The starting design is a 67-residue minibinder that lays two helices against a eukaryotic thioredoxin-like protein.

Target sequence: MGVLVVPQAPQPAARMSYMLPHLHNGWQVDQAILSEEDRVVVIRFGHDWDPTCMKMDEVLYSIAEKVKNFAVIYLVDITEVPDFNKMYELYDPCTVMFFFRNKHIMIDLGTGNNNKINWAMEDKQEMIDIIETVYRGARKGRGLVVSPKDYSTKYRY

Starting design: MSKEKKEKKEKKEKKEEKAQELQKLYDIVGKSLYEALVSKGFSYSEIRAIMQVLLDIYQKNEKKILN

The predicted pose of the binder on its target:
Amino acid sequence: MGVLVVPQAPQPAARMSYMLPHLHNGWQVDQAILSEEDRVVVIRFGHDWDPTCMKMDEVLYSIAEKVKNFAVIYLVDITEVPDFNKMYELYDPCTVMFFFRNKHIMIDLGTGNNNKINWAMEDKQEMIDIIETVYRGARKGRGLVVSPKDYSTKYRY
Amino acid sequence: MSKEKKEKKEKKEKKEEKAQELQKLYDIVGKSLYEALVSKGFSYSEIRAIMQVLLDIYQKNEKKILN
């Protein structure tokens, strides 16, 4: 017998379990980045419906509680909010960027692109370690941090 | 510009316009399909698998347009 996952009736709790806060315009993005004095603002740019974003969002949602003392995570749809597309070159299906005290924080991942993570990072602990590294470096006034793991063997810019 | 170069440039531009229109349709269909699947109670992993199929179809057709 082939067992299929039978779709359930509409699931308000399932929606809430995968929802991260969304920002809906450029002003809200600016305010989110400005509002945090002691936490990293993590923004995923893309689409909720994009399968690369869905992989990344699963990781981001699963870690949000664990990192809440030093990070806050937001989702941004790049069609709804096109304001940053040229500035941050948001042409990949999924882009994750880090901000601290109104500054874009770069991270050396070994890929040659220090501005963003543009693939679906599927390991929860790796994402936690990256966010923590950004937090510690940015608190010391650094605009560029070095990732604890080298991703050059998987992604080369 | 020679006639040959002008015709090649115009043909490339038309292909790029068609690919751009396909991407606009993909964005509309992608969002609509996702929302429908969520409303019907499919699991996150089921929805991701289905959305991956749509992405694969889009990328295959985009490549055909652009050569």

On the binder's first helix, Y26, D27, K31 and Y34 gather around target W49. On the second, Y44, I47, R48, M51, Q52 and L55 cover the patch formed by target P51 and M54. Every structure and binding effect here is a computed prediction, not a measurement. Each mutant is built on the best design so far, the incumbent.

## Mutant 1

K31M replaces a lysine lying against target W49, and K40R one that grazes target P7 and Q8. E46L and Q52F alter contacts with target V5 and P51, respectively. The predicted binding is greatly weakened relative to the incumbent. The binder adopts a different pose, with M31 on target W27 and F52 on target L34, while R40 and L46 find no lasting partner. The added hydrophobic groups may favor a competing surface.

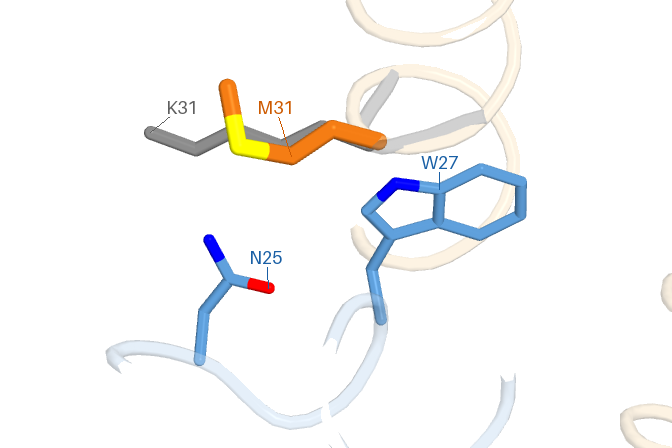
K31M near target N25 and W27, with the old binder overlaid on the new pose (old side chain gray, new one orange, target residues blue). Only one of the repeated predictions is pictured each time, with dashes for its possible hydrogen bonds; the text goes by what most predictions agree on, which may be fewer bonds.

## Mutant 2

Y44K removes a ring that rests on target M54 and hydrogen-bonds to its backbone. R48Y replaces an arginine that spans target P51, M54 and K55 and forms a salt bridge with target E58. Carrying both, the binder is expected to attach far less firmly. No reliable pose emerges, so the two effects cannot be separated.

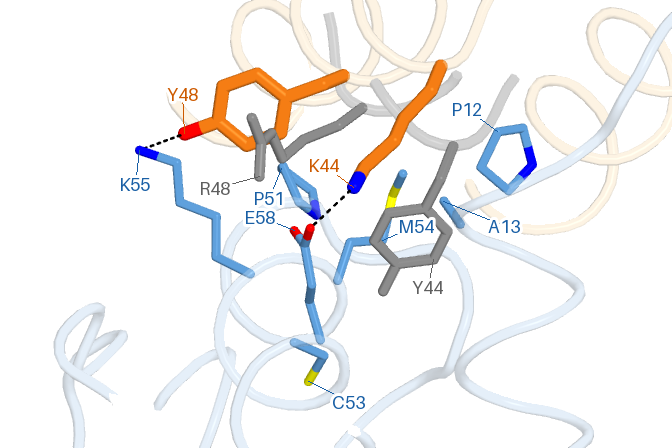
R48Y and Y44K with target residues including P51, M54, K55 and E58.

## Mutant 3

Y26M takes an aromatic ring off target W49, and V38Q changes a valine that brushes target R15. As modelled, this mutant may well bind much less tightly than the incumbent. Its placement is uncertain, but a flexible methionine plausibly supports the tryptophan less well than tyrosine does.

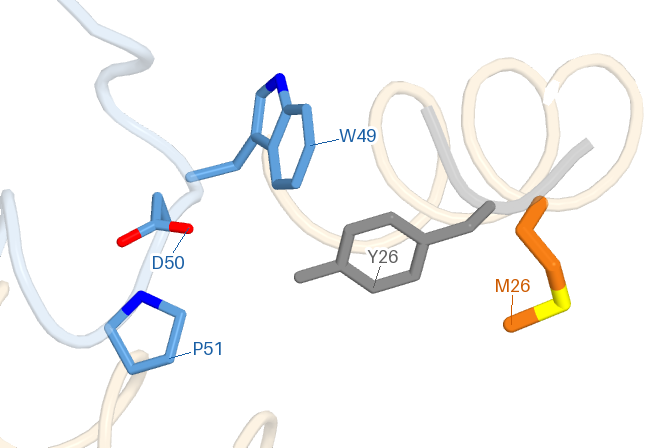
Y26M overlaid on the earlier pose, with target W49, D50 and P51.

## Mutant 4

Y26I and K31H change two partners of target W49, K40A shortens the lysine near target P7 and Q8, and R48G deletes the side chain paired with target E58. Under these edits, computed binding is far worse. I26 and H31 only skim target W49, G48 scarcely reaches target P51 and M54, and A40 has no stable contact. Binder D27 gains packing and a hydrogen bond with target H47, apparently too little compensation.

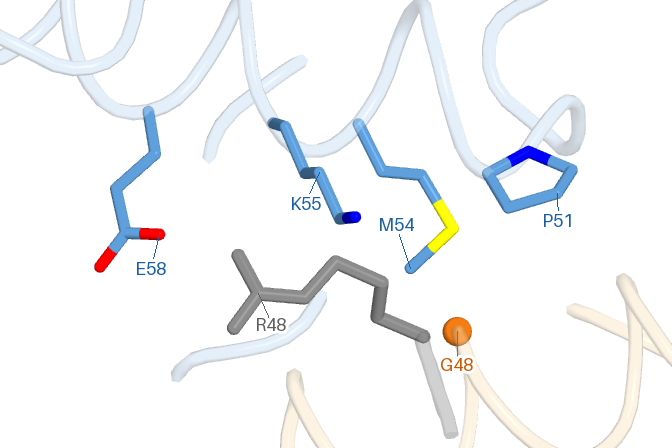
R48G with target P51, M54, K55 and E58.

## Mutant 5

K31E reverses a charge beside target W49, while V38W puts a bulky ring where valine lightly touches target R15. Against the incumbent, the pair is predicted to make a much poorer binder. There is no dependable pose. An aromatic face generally prefers lysine to glutamate, and the new tryptophan might crowd the interface edge.

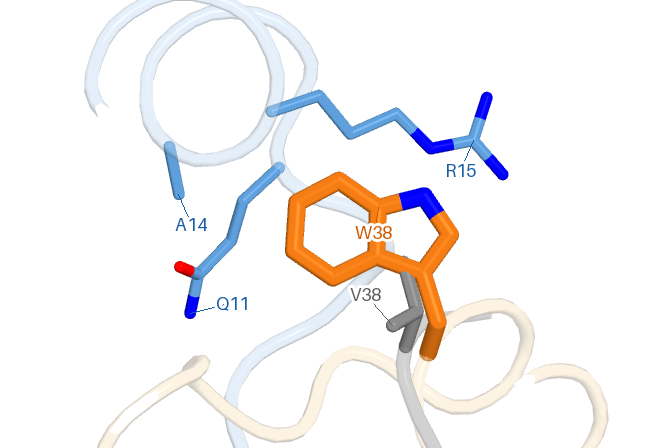
V38W overlaid on the earlier pose, with target Q11, A14 and R15.

## Mutant 6

Q20M and Q23N alter residues with no consistent target contact. R48Y replaces the salt-bridging arginine, and L55E puts an acid where leucine meets target P51. The computed call is improved binding, and this mutant becomes the incumbent.

Y48 still covers target P51, M54 and K55, suggesting that packing matters more here than the lost salt bridge. E55 keeps the proline contact, although it sits near the like charge of target D50. These contacts do not explain the gain, and no single edit can claim it.

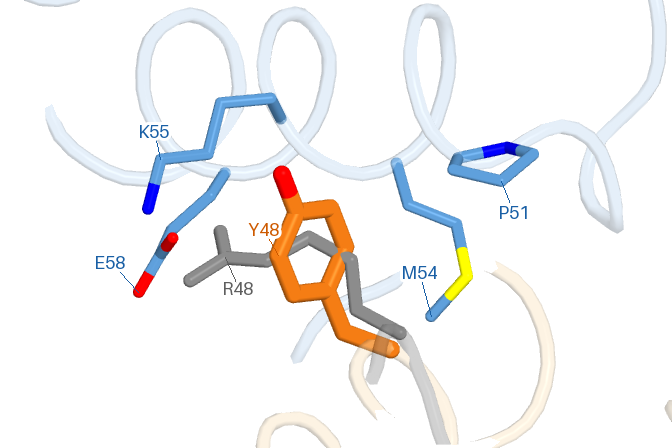
R48Y with target P51, M54, K55 and E58.

## Mutant 7

D27A trims an aspartate lying against target W49, and Y58F removes a hydroxyl from a residue with no regular target contact. With these edits, the binder is predicted to attach more firmly, and both are carried forward. A27 still meets the tryptophan, while F58 remains unengaged. A methyl group may be cheaper to bury against that ring than a carboxylate, though Y58F could also contribute.

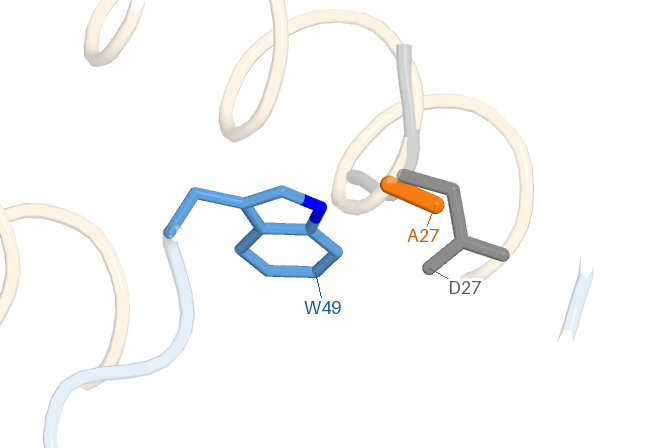
D27A with target W49.

## Mutant 8

A27D and Y48R restore the original residues facing target W49 and P51, respectively. Y44R replaces the ring on target M16 and M54, and E55V removes the acid near target D50. This variant is modelled as binding far less tightly than the incumbent. No trustworthy pose remains, perhaps because both helices lose familiar packing at once.

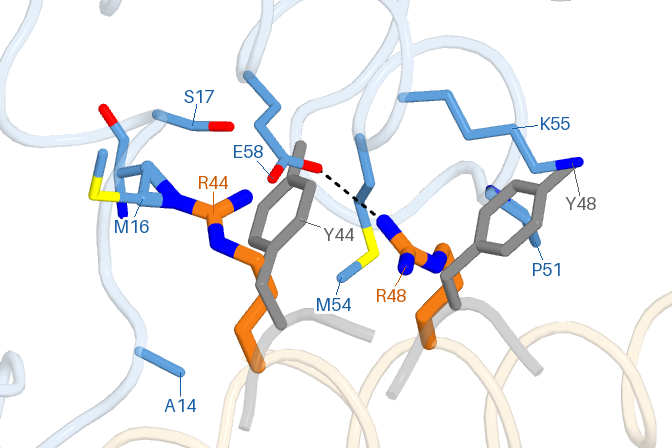
Y44R and Y48R with target residues including M16, P51, M54 and E58.

## Mutant 9

Y26F removes a hydroxyl from a partner of target W49, and V38I enlarges a residue skirting target A14 and R15. S39T changes a noncontacting serine, and Y48R replaces the ring over target P51, M54 and K55. Predicted binding is much worse. The binder docks differently: R48 forms salt bridges with target D30 and D83, I38 meets target H104 and M106, and F26 loses contact. New salt bridges need not signal progress when the whole pose changes.

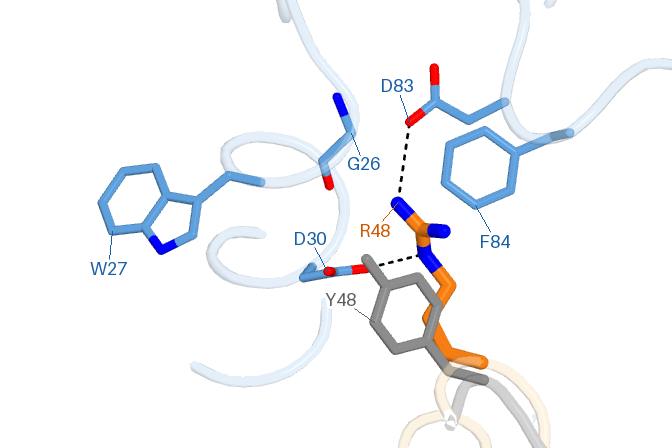
Y48R near target D30, D83 and F84, with the old binder overlaid on the new pose.

## Mutant 10

I47Y enlarges a side chain touching target M54, and Q52I places a branched hydrophobe where glutamine meets target P51. Together they are predicted to leave a far poorer binder. The pose is unresolved, so crowding by the new side chains is only a guess.

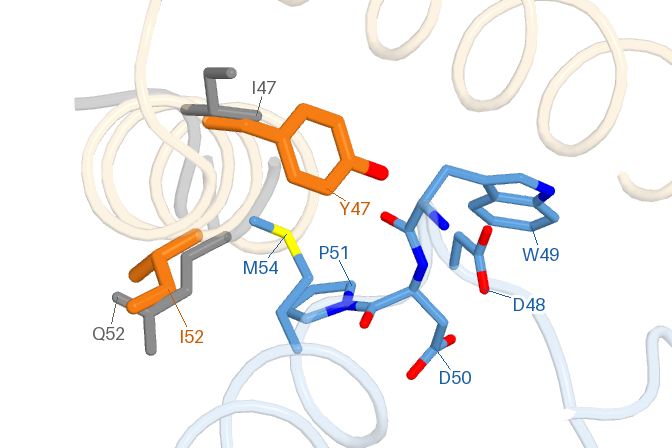
I47Y and Q52I overlaid on the earlier pose, with target W49, P51 and M54.

## Mutant 11

A36G alters a first-helix alanine with no steady target partner, and Y44K removes the tyrosine on target M16 and M54. The prediction is sharply weakened binding. The binder cannot be placed with confidence. Glycine tends to destabilize helices, which may make the loss of the tyrosine's contacts hard to absorb.

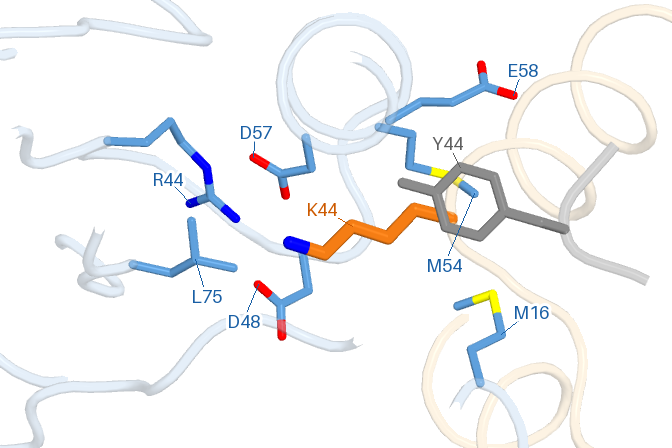
Y44K overlaid on the earlier pose, with target M16, M54, D57 and E58.

## Mutant 12

K31Y offers target W49 a ring in place of lysine, and V38A shrinks the valine bordering target A14 and R15. So edited, the binder is expected to hold much less firmly. No convincing pose shows why, though a rigid ring may fit beside the tryptophan less easily than lysine.

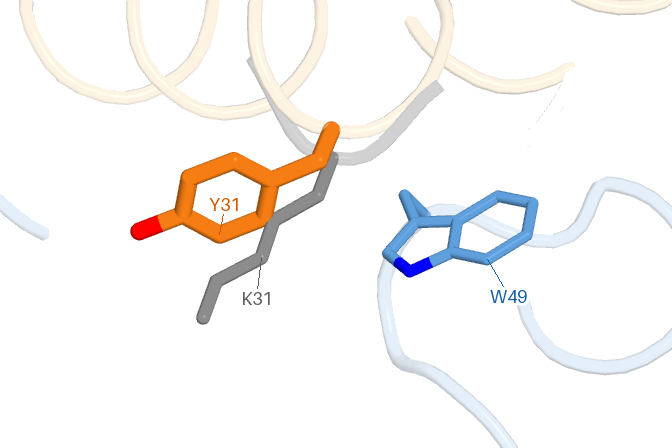
K31Y overlaid on the earlier pose, with target W49.

## Mutant 13

Y44K again replaces the tyrosine on target M16 and M54, now alongside E62I, at a second-helix position without stable contact. By prediction, this mutant may well bind more tightly, and it becomes the incumbent.

The pose shifts. K44 only grazes target A13 and A14, and I62 brushes target Y91. Binder E16 and A19 now rest on target Y91, and M20 reaches target N85. In this pose, binder E55 hydrogen-bonds to target T52. In exchange, binder A27, Y34 and I47 lose their packing on target W49, D48 and M54, respectively. The benefit probably comes from this reseating, since the new side chains touch so little. Y44K also appears in two losing mutants, so its companions seem to matter.

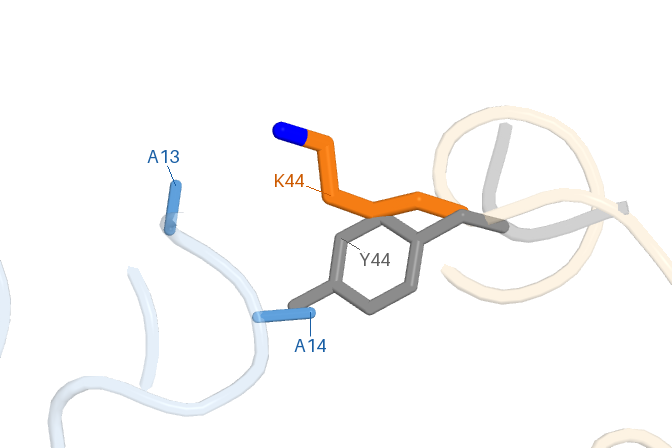
Y44K near target A13 and A14, with the old binder overlaid on the new pose.

## Mutant 14

Y34Q removes a ring bridging target W49 and M54, and Q52M changes a partner of target P51. E55A and Q59F replace residues that hydrogen-bond to target T52 and the backbone of target Y91, respectively. Under these edits, modelled binding is far worse.

Q34 keeps only the tryptophan, M52 stays on the proline, and A55 just reaches target D50. F59 lies along target Y91, D92 and P93, but binder E16, A19 and M20 lose their recently gained contacts. Hydrophobic packing seems a poor substitute for hydrogen bonds that may set the pose.

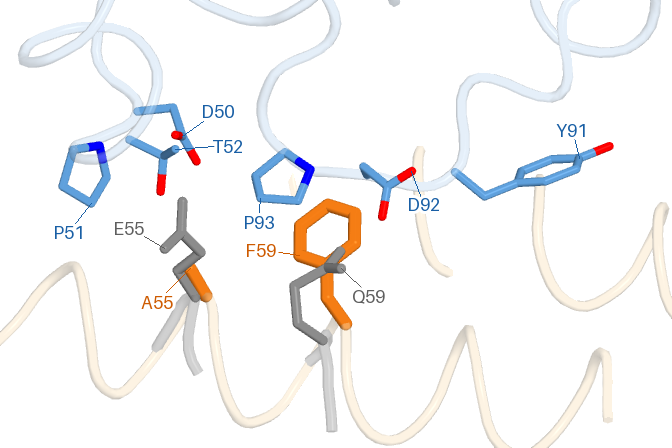
Q59F and E55A with target D50, P51, T52, Y91, D92 and P93.

## Mutant 15

A19S adds a hydroxyl against target Y91, and G30H introduces a ring where glycine narrowly contacts target W49. The pair is predicted to make a much poorer binder than the incumbent. No clear pose results. Both sites may need small, nonpolar residues so that the helix can approach the target's rings.

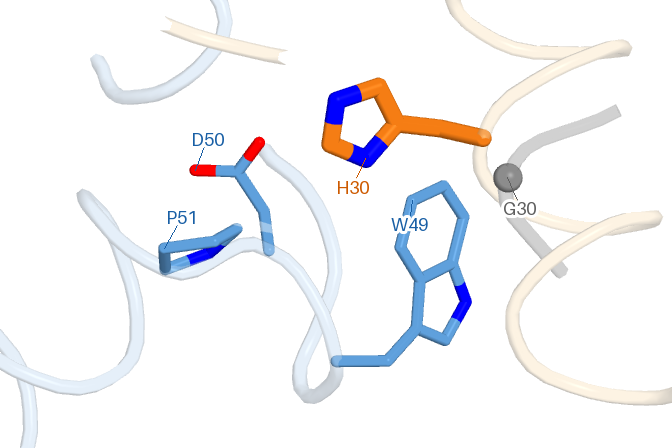
G30H with target W49, D50 and P51.

## Mutant 16

E16M removes an acid that lies on target Y91 near the like-charged target E89, and K31M neutralizes the lysine on target W49. Computed binding is greatly weakened, with no settled pose. Any relief of repulsion is apparently outweighed, possibly because lysine's positive charge helps beside the tryptophan.

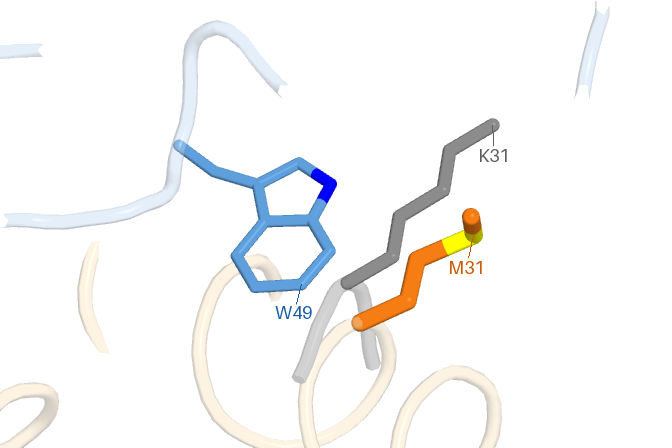
K31M overlaid on the earlier pose, with target W49.

## Mutant 17

K31I puts a branched side chain in place of the lysine on target W49, while L66Y enlarges a leucine touching target Y91. Carrying these, the binder is predicted to attach far less firmly. The pose shifts and neither new residue keeps a stable contact. Binder E16 and M20 lose packing, and N23 loses its hydrogen bond to the backbone of target L90, suggesting that the first helix has slipped.

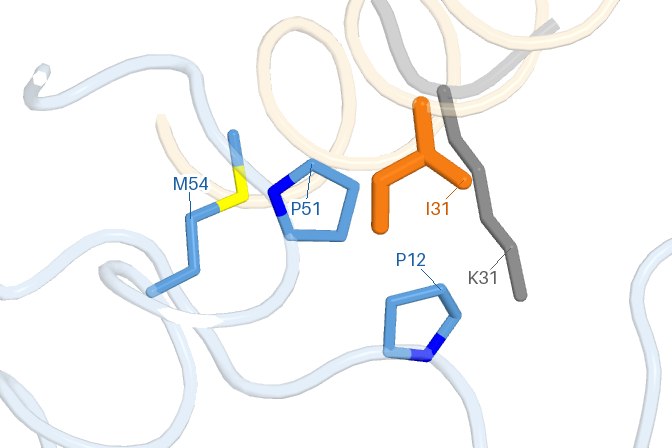
K31I with target P12, P51 and M54, the old binder overlaid on the new pose.

## Mutant 18

Y48D replaces the ring on target P51 and K55 with a short acid, and E55M removes the carboxylate bonded to target T52. This mutant is expected to bind much less tightly than the incumbent. D48 hardly reaches target P51 and M54, and binder Q52 loses the proline. M55 retains packing on target P51 and P93 without the hydrogen bonds. Lost coverage and lost polar anchoring may both contribute.

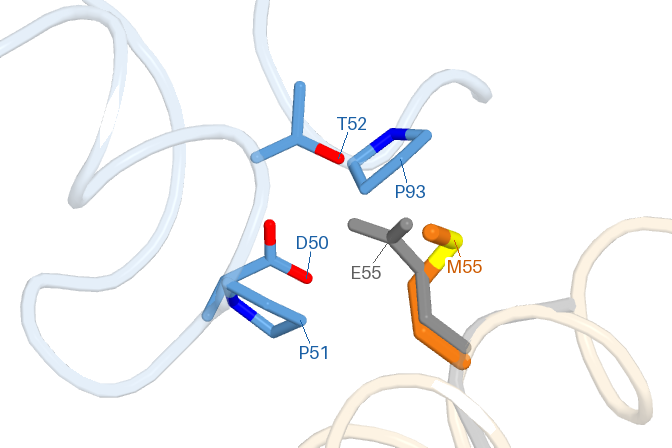
E55M with target D50, P51, T52 and P93.

## What this target wants

The best design is mutant 13, predicted to bind far better than the start, with a confidently modelled interface. It carries Q20M, Q23N, D27A, Y44K, R48Y, L55E, Y58F and E62I.

Final design: MSKEKKEKKEKKEKKEEKAMELNKLYAIVGKSLYEALVSKGFSKSEIYAIMQVLEDIFQKNIKKILN

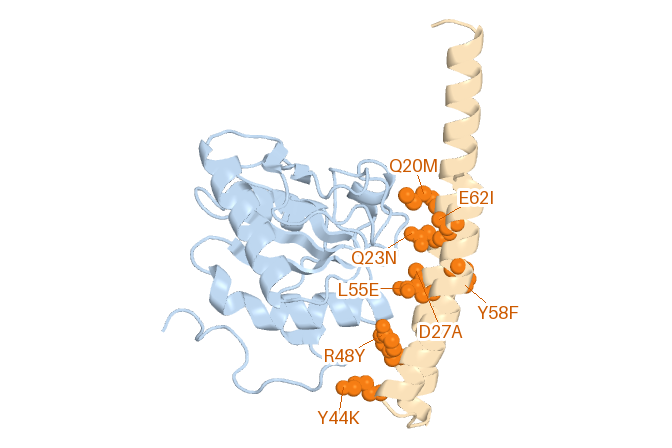
The final complex, with the target pale blue, the binder pale orange and side chains that differ from the start as orange spheres.

The predictions favor a binder that covers three patches. Around target W49, they favor tyrosines at binder positions 26 and 34, lysine at 31 and methionine at 51, with Y26 also hydrogen-bonding to target D50. Around target P51, they favor a broad ring at 48, glutamine at 52, and a glutamate at 55 that bonds to target T52 despite the nearby negative charge. At the target's Y91 loop, they favor packing from binder E16, A19, M20 and L66, with the amides of N23 and Q59 bonding to the target backbone.

The predictions disfavor mutants that replace K31 or Y26, shrink position 48, or exchange the hydrogen-bonding groups at 55 and 59 for hydrophobic ones. Because every mutant combines edits, these preferences are best read as trends across the interface.